Student: The target is the cellobiose-specific IIB component of the PTS system from Bacillaceae.

Its sequence is: MKRILLACSAGMSTSMVVSKMKKAAETLGEEYYIYAIPEGAIEEELQAHHDEVVVIMLGPQVRFARRATEKRAAPYGIPVDVMDVRLYGTADGEKLLQKALQLAKQRQ

The starting minibinder is: NSSEEEVNEEILRLMYAYLAVHDAIRELAEENPDLARELRELLKKLDEIYMAMVRRIRERKRRR

Co-folded model of the target and the binder:
Amino acid sequence: MKRILLACSAGMSTSMVVSKMKKAAETLGEEYYIYAIPEGAIEEELQAHHDEVVVIMLGPQVRFARRATEKRAAPYGIPVDVMDVRLYGTADGEKLLQKALQLAKQRQ
Amino acid sequence: NSSEEEVNEEILRLMYAYLAVHDAIRELAEENPDLARELRELLKKLDEIYMAMVRRIRERKRRR
């Protein structure tokens, strides 16, 4: 199952984003495992699941880690982006999912 | 819907303030390794309070 990996420091906002993105994916009839982990856990997660991860979306509070995350993900061809502050703050799961899927297609 | 717009505006104001404080504490933790553990614990508390405030904003508006 393809994975959409969200990374954050922590929070209810990220949980709500995950929930809203899952609902949007169900509406599209797409099967994705959408989940969030702490930013510090990304390297371990990629070691375990890089074959399944199709995109990494960073929360705005961990945007400092974008360059390092891109370097970690590059050997696997996994695109990395920072979630837009407005979309993240309002938990706009539909637009965040659209962006995640757009990036996943561009990986090749 | 103006009620949903009011909730979003209030949450976004809180989000921008939260990000500014989060950034400052993180930078202090990087600049001060001897205090980094304490400053990172403060970041966890900030995240918890932010989440609680967002939840309260959404619940308050629903009751109206």

Tutor: All the structures and binding effects we discuss are predicted by computer, and none is measured in a laboratory.

Student: What happens when the binder has L to D at position 19?

Tutor: L19, in the binder's first helix, rests against the target's P60, Q61 and V85. The mutation is predicted to diminish binding, so the starting design remains the baseline. The candidate has no reliable placement on the target. A likely reason is that aspartate puts a charge where leucine covers a largely nonpolar patch.

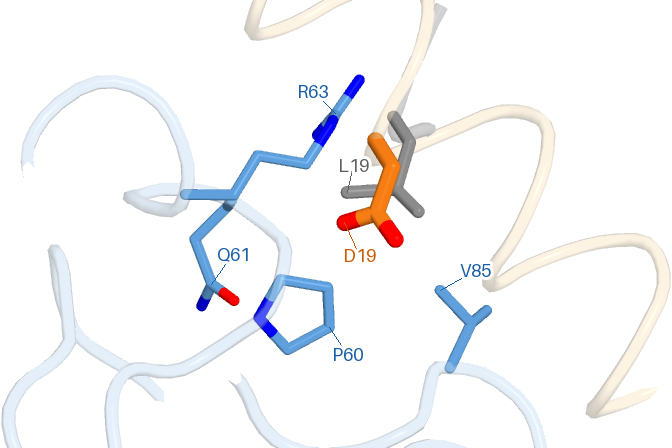
L to D at position 19, overlaid on the earlier pose, with the old side chain gray, the new one orange and target P60, Q61, R63 and V85 blue. Here and below, any dashes link polar atoms that lie close in one sampled model; the discussion ignores those that don't recur across predictions.

Student: What about L to M at position 12 with M to Q at position 15?

Tutor: In the first helix, L12 contacts target R86 and T90, and M15 contacts target P60 and Y88. Predicted affinity is essentially unchanged, and the baseline stays. The binder sits differently, however: both new residues meet target Y33, with the glutamine hydrogen bonding to it and also touching Y35. This says little about how either suits the original site.

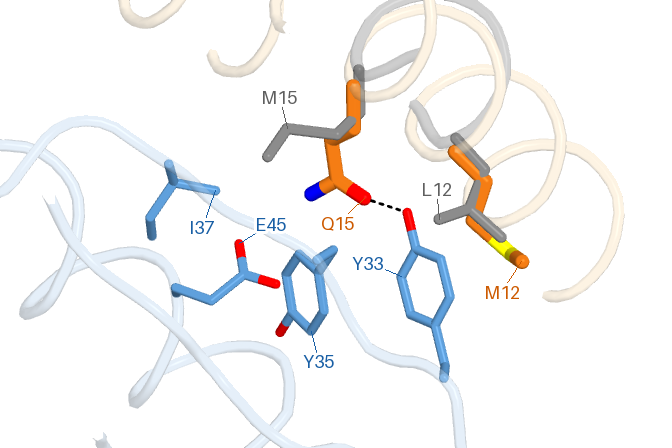
L to M at position 12 and M to Q at position 15 near target Y33, Y35, I37 and E45, with the old binder overlaid on the new pose.

Student: And I to L at position 11 with M to A at position 51?

Tutor: I11 grazes target G89, while M51, in the second helix, lies against target M12. This pair is predicted to boost binding and enters the baseline. L11 brushes target G89 and T90, and A51 has no lasting contact. Elsewhere, binder Y18 now meets target Q61, and binder Y50 meets target S13. Removing the bulky methionine may let the helices settle better, but neither mutation can be credited alone.

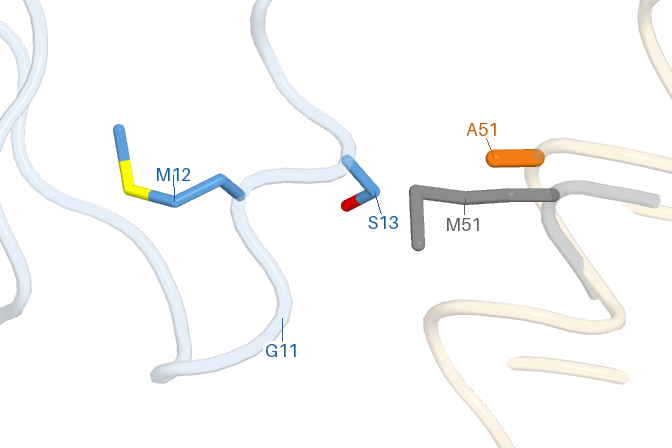
M to A at position 51, with target G11, M12 and S13.

Student: What does H to S at position 22 do?

Tutor: H22, in the first helix, leans on target Q61. Predicted affinity is lower with serine, so histidine stays. Serine only skims Q61, and is probably too short to fill the space that the ring occupies.

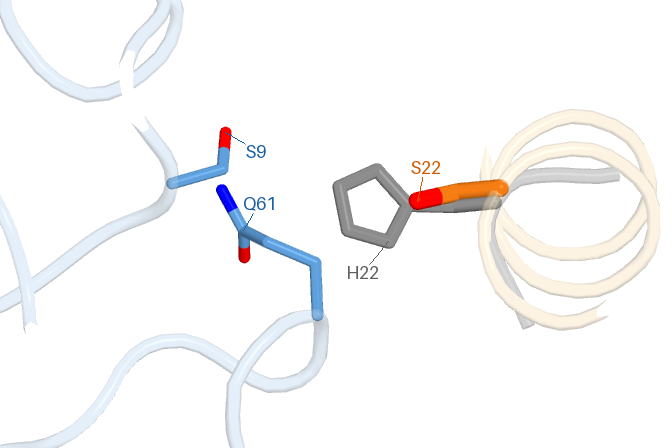
H to S at position 22, beside target S9 and Q61.

Student: Suppose we combine R to A at position 26 and R to K at position 58?

Tutor: R26 lies against target F64. R58, in the second helix, hydrogen bonds to the backbone of target T90 but sits near the similarly positive K20. Together the mutations are predicted to diminish binding, and both are dropped. Alanine loses F64, while lysine loses the hydrogen bond and keeps the likely repulsion. Binder Y18 also leaves target Q61. These losses seem to outweigh new contacts made by binder H22 and D47.

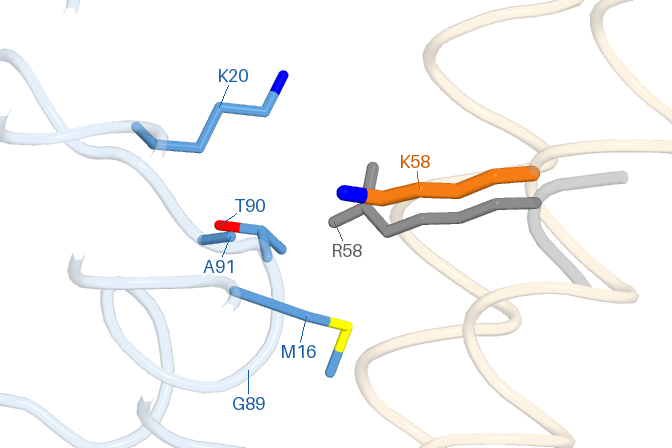
R to K at position 58, with target M16, K20, G89, T90 and A91.

Student: How about R to F at position 58?

Tutor: This replaces the same arginine, bonded to target T90 and close to K20. Predicted affinity is higher, and F58 joins the baseline. Its ring nestles against target M16, K20 and A91. Lysine has a long hydrocarbon stem, so phenylalanine plausibly turns a repelling neighbour into a packing surface. Binder M15 also gains target V85, binder V54 reaches target M16, and binder H22 hydrogen bonds to target S9.

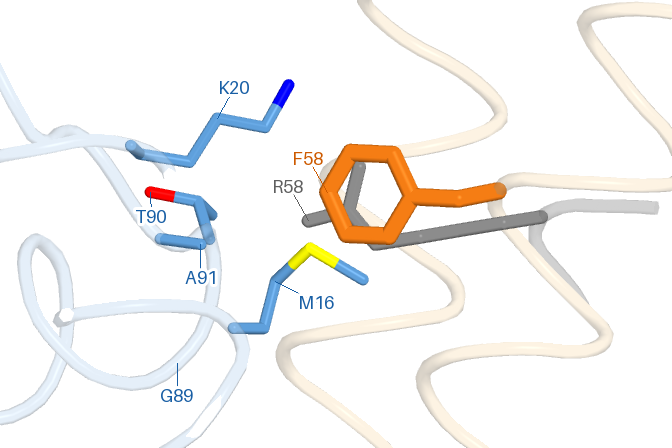
R to F at position 58, with target M16, K20, G89, T90 and A91.

Student: What follows from L to V at position 12?

Tutor: The leucine spans target R86 and T90. Valine is predicted to diminish binding and is not kept. It holds R86 but misses T90, and binder M15 loses target V85, although binder K44 gains target A10. Leucine's extra reach appears useful here.

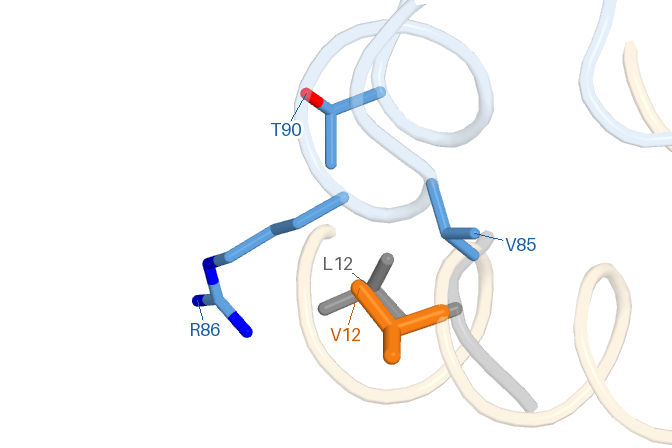
L to V at position 12, near target V85, R86 and T90.

Student: What of Y to K at position 18 plus A to G at position 51?

Tutor: Y18 presses against target Q61 and hydrogen bonds to it, while A51 lightly contacts target M12 and S13. This candidate's predicted affinity is much lower, so the baseline stands. K18 merely brushes target S13, and G51 grazes target M12. Binder D47 and Y50 pick up target M12, but D47 loses its bond to target S9, and binder M15 loses target P60 and V85. Both the missing ring and glycine's tendency to loosen helices could contribute.

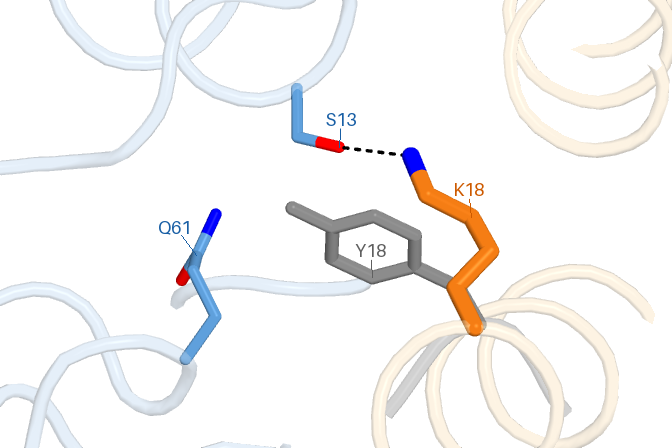
Y to K at position 18, with target S13 and Q61.

Student: And R to Y at position 26 with Y to L at position 50?

Tutor: R26 contacts target F64 from the first helix, and Y50 contacts target S13 from the second. The combination is predicted to diminish binding sharply and is set aside. No dependable bound arrangement emerges, so contacts cannot explain the drop or assign it to either mutation.

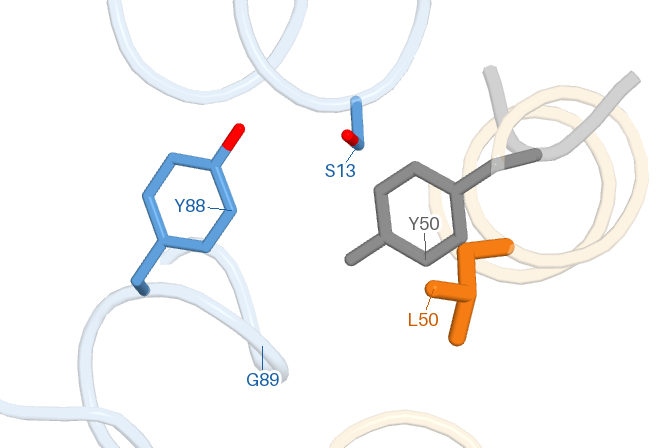
Y to L at position 50, with target S13, Y88 and G89.

Student: How does Y to W at position 16 fare alongside F to D at position 58?

Tutor: Binder Y16 touches target V85, and F58 covers target M16, K20 and A91. Predicted affinity is far lower, and neither mutation is retained. Tryptophan still touches V85, but aspartate makes no stable contact. Binder D47 also trades its bond to target S9 for bonds to the backbone of M12 and S13. Lost nonpolar packing at position 58 is the likelier cause, though the pair does not isolate it.

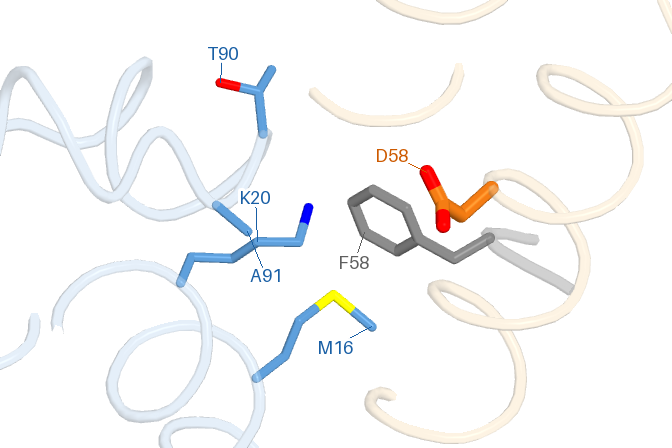
F to D at position 58, with target M16, K20, T90 and A91.

Student: What about D to V at position 47?

Tutor: D47, in the second helix, fits against a target loop, hydrogen bonding to S9 and the backbone of A10 and touching S13. Valine is predicted to diminish binding greatly, so aspartate stays. The candidate cannot be placed with confidence. Valine's side chain accepts no hydrogen bonds, which presumably removes an anchor on that loop.

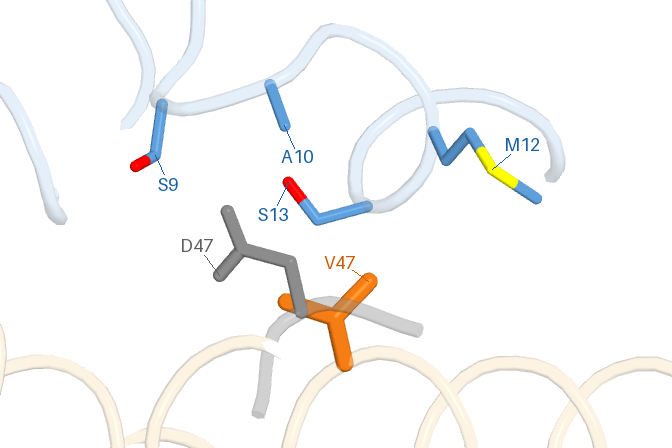
D to V at position 47, overlaid on the earlier pose, with target S9, A10, M12 and S13.

Student: What comes of V to M at position 7 with R to H at position 26?

Tutor: V7, in the first helix, makes no regular contact with the target, while R26 rests on target F64. Here predicted affinity is higher, and both mutations carry forward. M7 also stays clear, and H26 keeps the F64 contact. A histidine ring may suit that aromatic neighbour, but the unchanged contacts do not explain the gain.

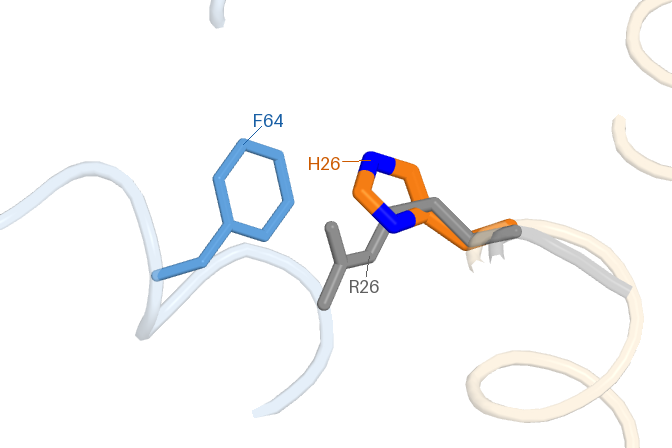
R to H at position 26, beside target F64.

Student: And D to E at position 47?

Tutor: In this baseline, D47 hydrogen bonds to target S9 and the backbone of A10 and G11, and lies against G11 and S13. Glutamate gives a much lower predicted affinity and is rejected. Its binding position is uncertain. Since the charge is the same, the extra carbon probably carries the carboxylate beyond the spot where the loop can hold it.

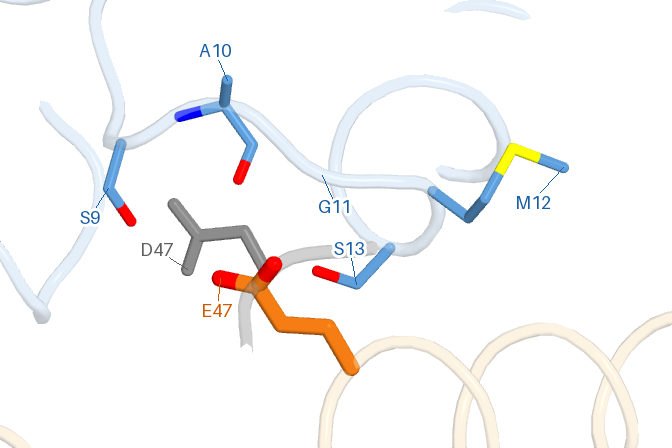
D to E at position 47, with target S9, A10, G11, M12 and S13.

Student: What if we make F to R at position 58 in this baseline?

Tutor: F58 still sits against target M16, K20 and A91. Restoring arginine is predicted to diminish binding, so phenylalanine remains. Arginine touches target M16 and regains the T90 backbone bond, but again brings positive charge near K20. Binder L11 loses target T90, and binder D47 loses its bond to target A10. This supports the idea that uncharged packing is worth more here than the hydrogen bond.

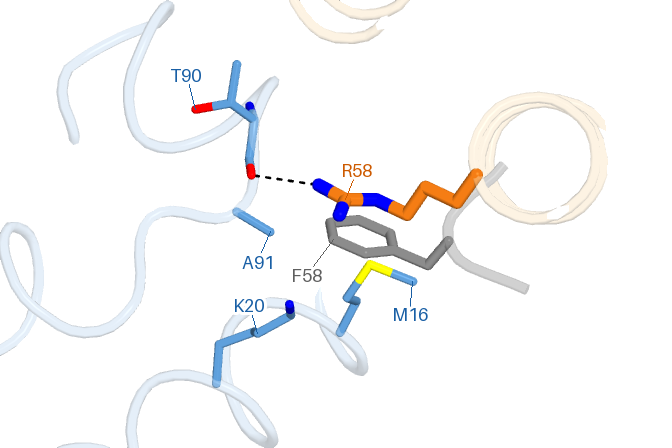
F to R at position 58, with target M16, K20, T90 and A91.

Student: How about E to R at position 5 with M to V at position 15?

Tutor: Both are in the first helix. E5 has no persistent target contact, whereas M15 touches target P60, V85, Y88 and G89. The pair is predicted to boost binding and becomes part of the baseline. R5 stays off the interface, V15 keeps only target V85 and G89, and binder L19 gains contact with V85. A compact valine may let its neighbour settle in, though the charge reversal at position 5 could also matter.

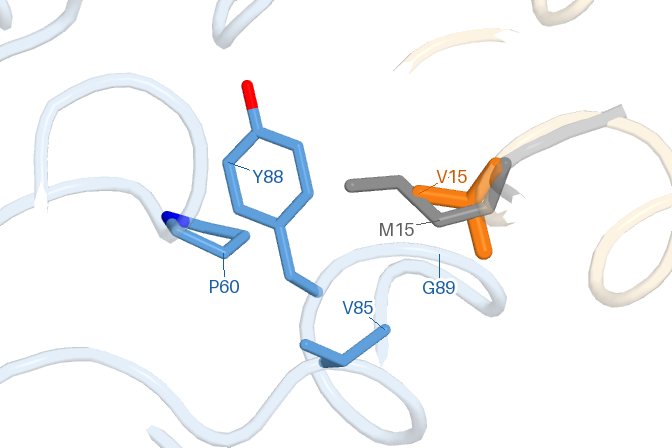
M to V at position 15, with target P60, V85, Y88 and G89.

Student: And D to W at position 47 with F to V at position 58?

Tutor: D47 bonds to target S9 and the A10 backbone and touches S13, while F58 meets target M16, K20 and A91. Predicted affinity is far lower, leaving the baseline as it is. There is no trustworthy pose to inspect. Tryptophan probably fits the loop poorly, and valine offers less surface than phenylalanine, but their effects cannot be separated.

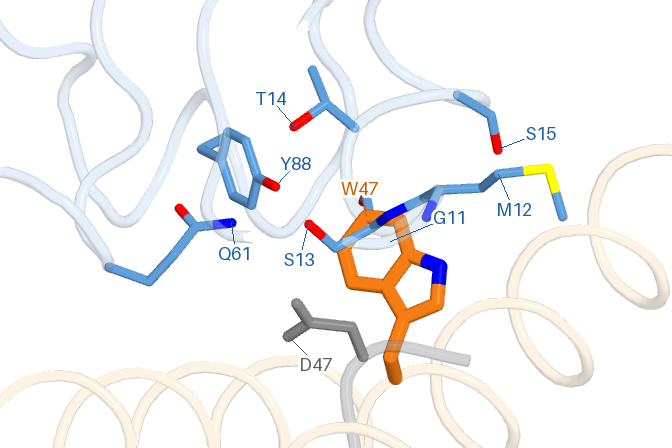
D to W at position 47, overlaid on the earlier pose, with target G11 through S15, Q61 and Y88.

Student: Which design is best overall?

Tutor: It is the baseline carrying R5, M7, L11, V15, H26, A51 and F58. Its predicted affinity is much higher than the starting design's, and its interface is modelled with confidence.

Its sequence is: NSSEREMNEELLRLVYAYLAVHDAIHELAEENPDLARELRELLKKLDEIYAAMVRRIFERKRRR

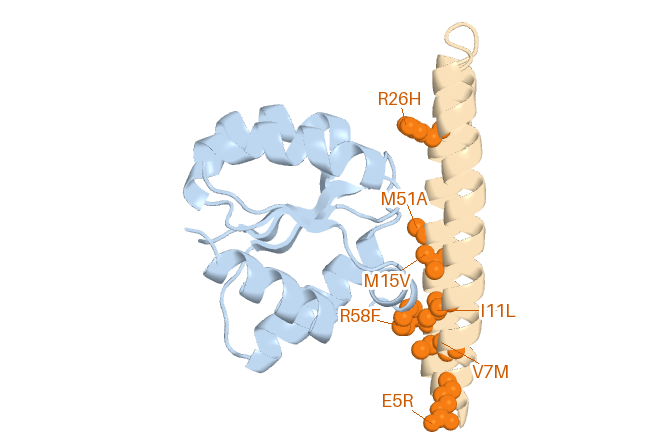
The final complex, with the target pale blue, the binder pale orange and side chains that differ from the start as orange spheres.

Student: So what does this target want from a binder?

Tutor: On the second helix, the predictions favor aspartate at position 47, hydrogen bonding to the target loop at S9 and A10, and phenylalanine at position 58, covering target M16, K20 and A91. Between them, binder Y50 and V54 rest on target S13 and M16 respectively.

On the first helix, they favor leucine at position 12 to span target R86 and T90, leucine at 19 against target P60, Q61 and V85, and histidine at 22 to reach target S9 and Q61. Binder V15, Y18, H26 and A51 fit too, although their support comes from paired mutations. Binder D23 forms a salt bridge with target R63, but no candidate tests its value.

The predictions argue against shortening the side chains at positions 12 and 22, placing a negative charge at 19 or any charge at 58, and exchanging the aspartate at 47, even for glutamate.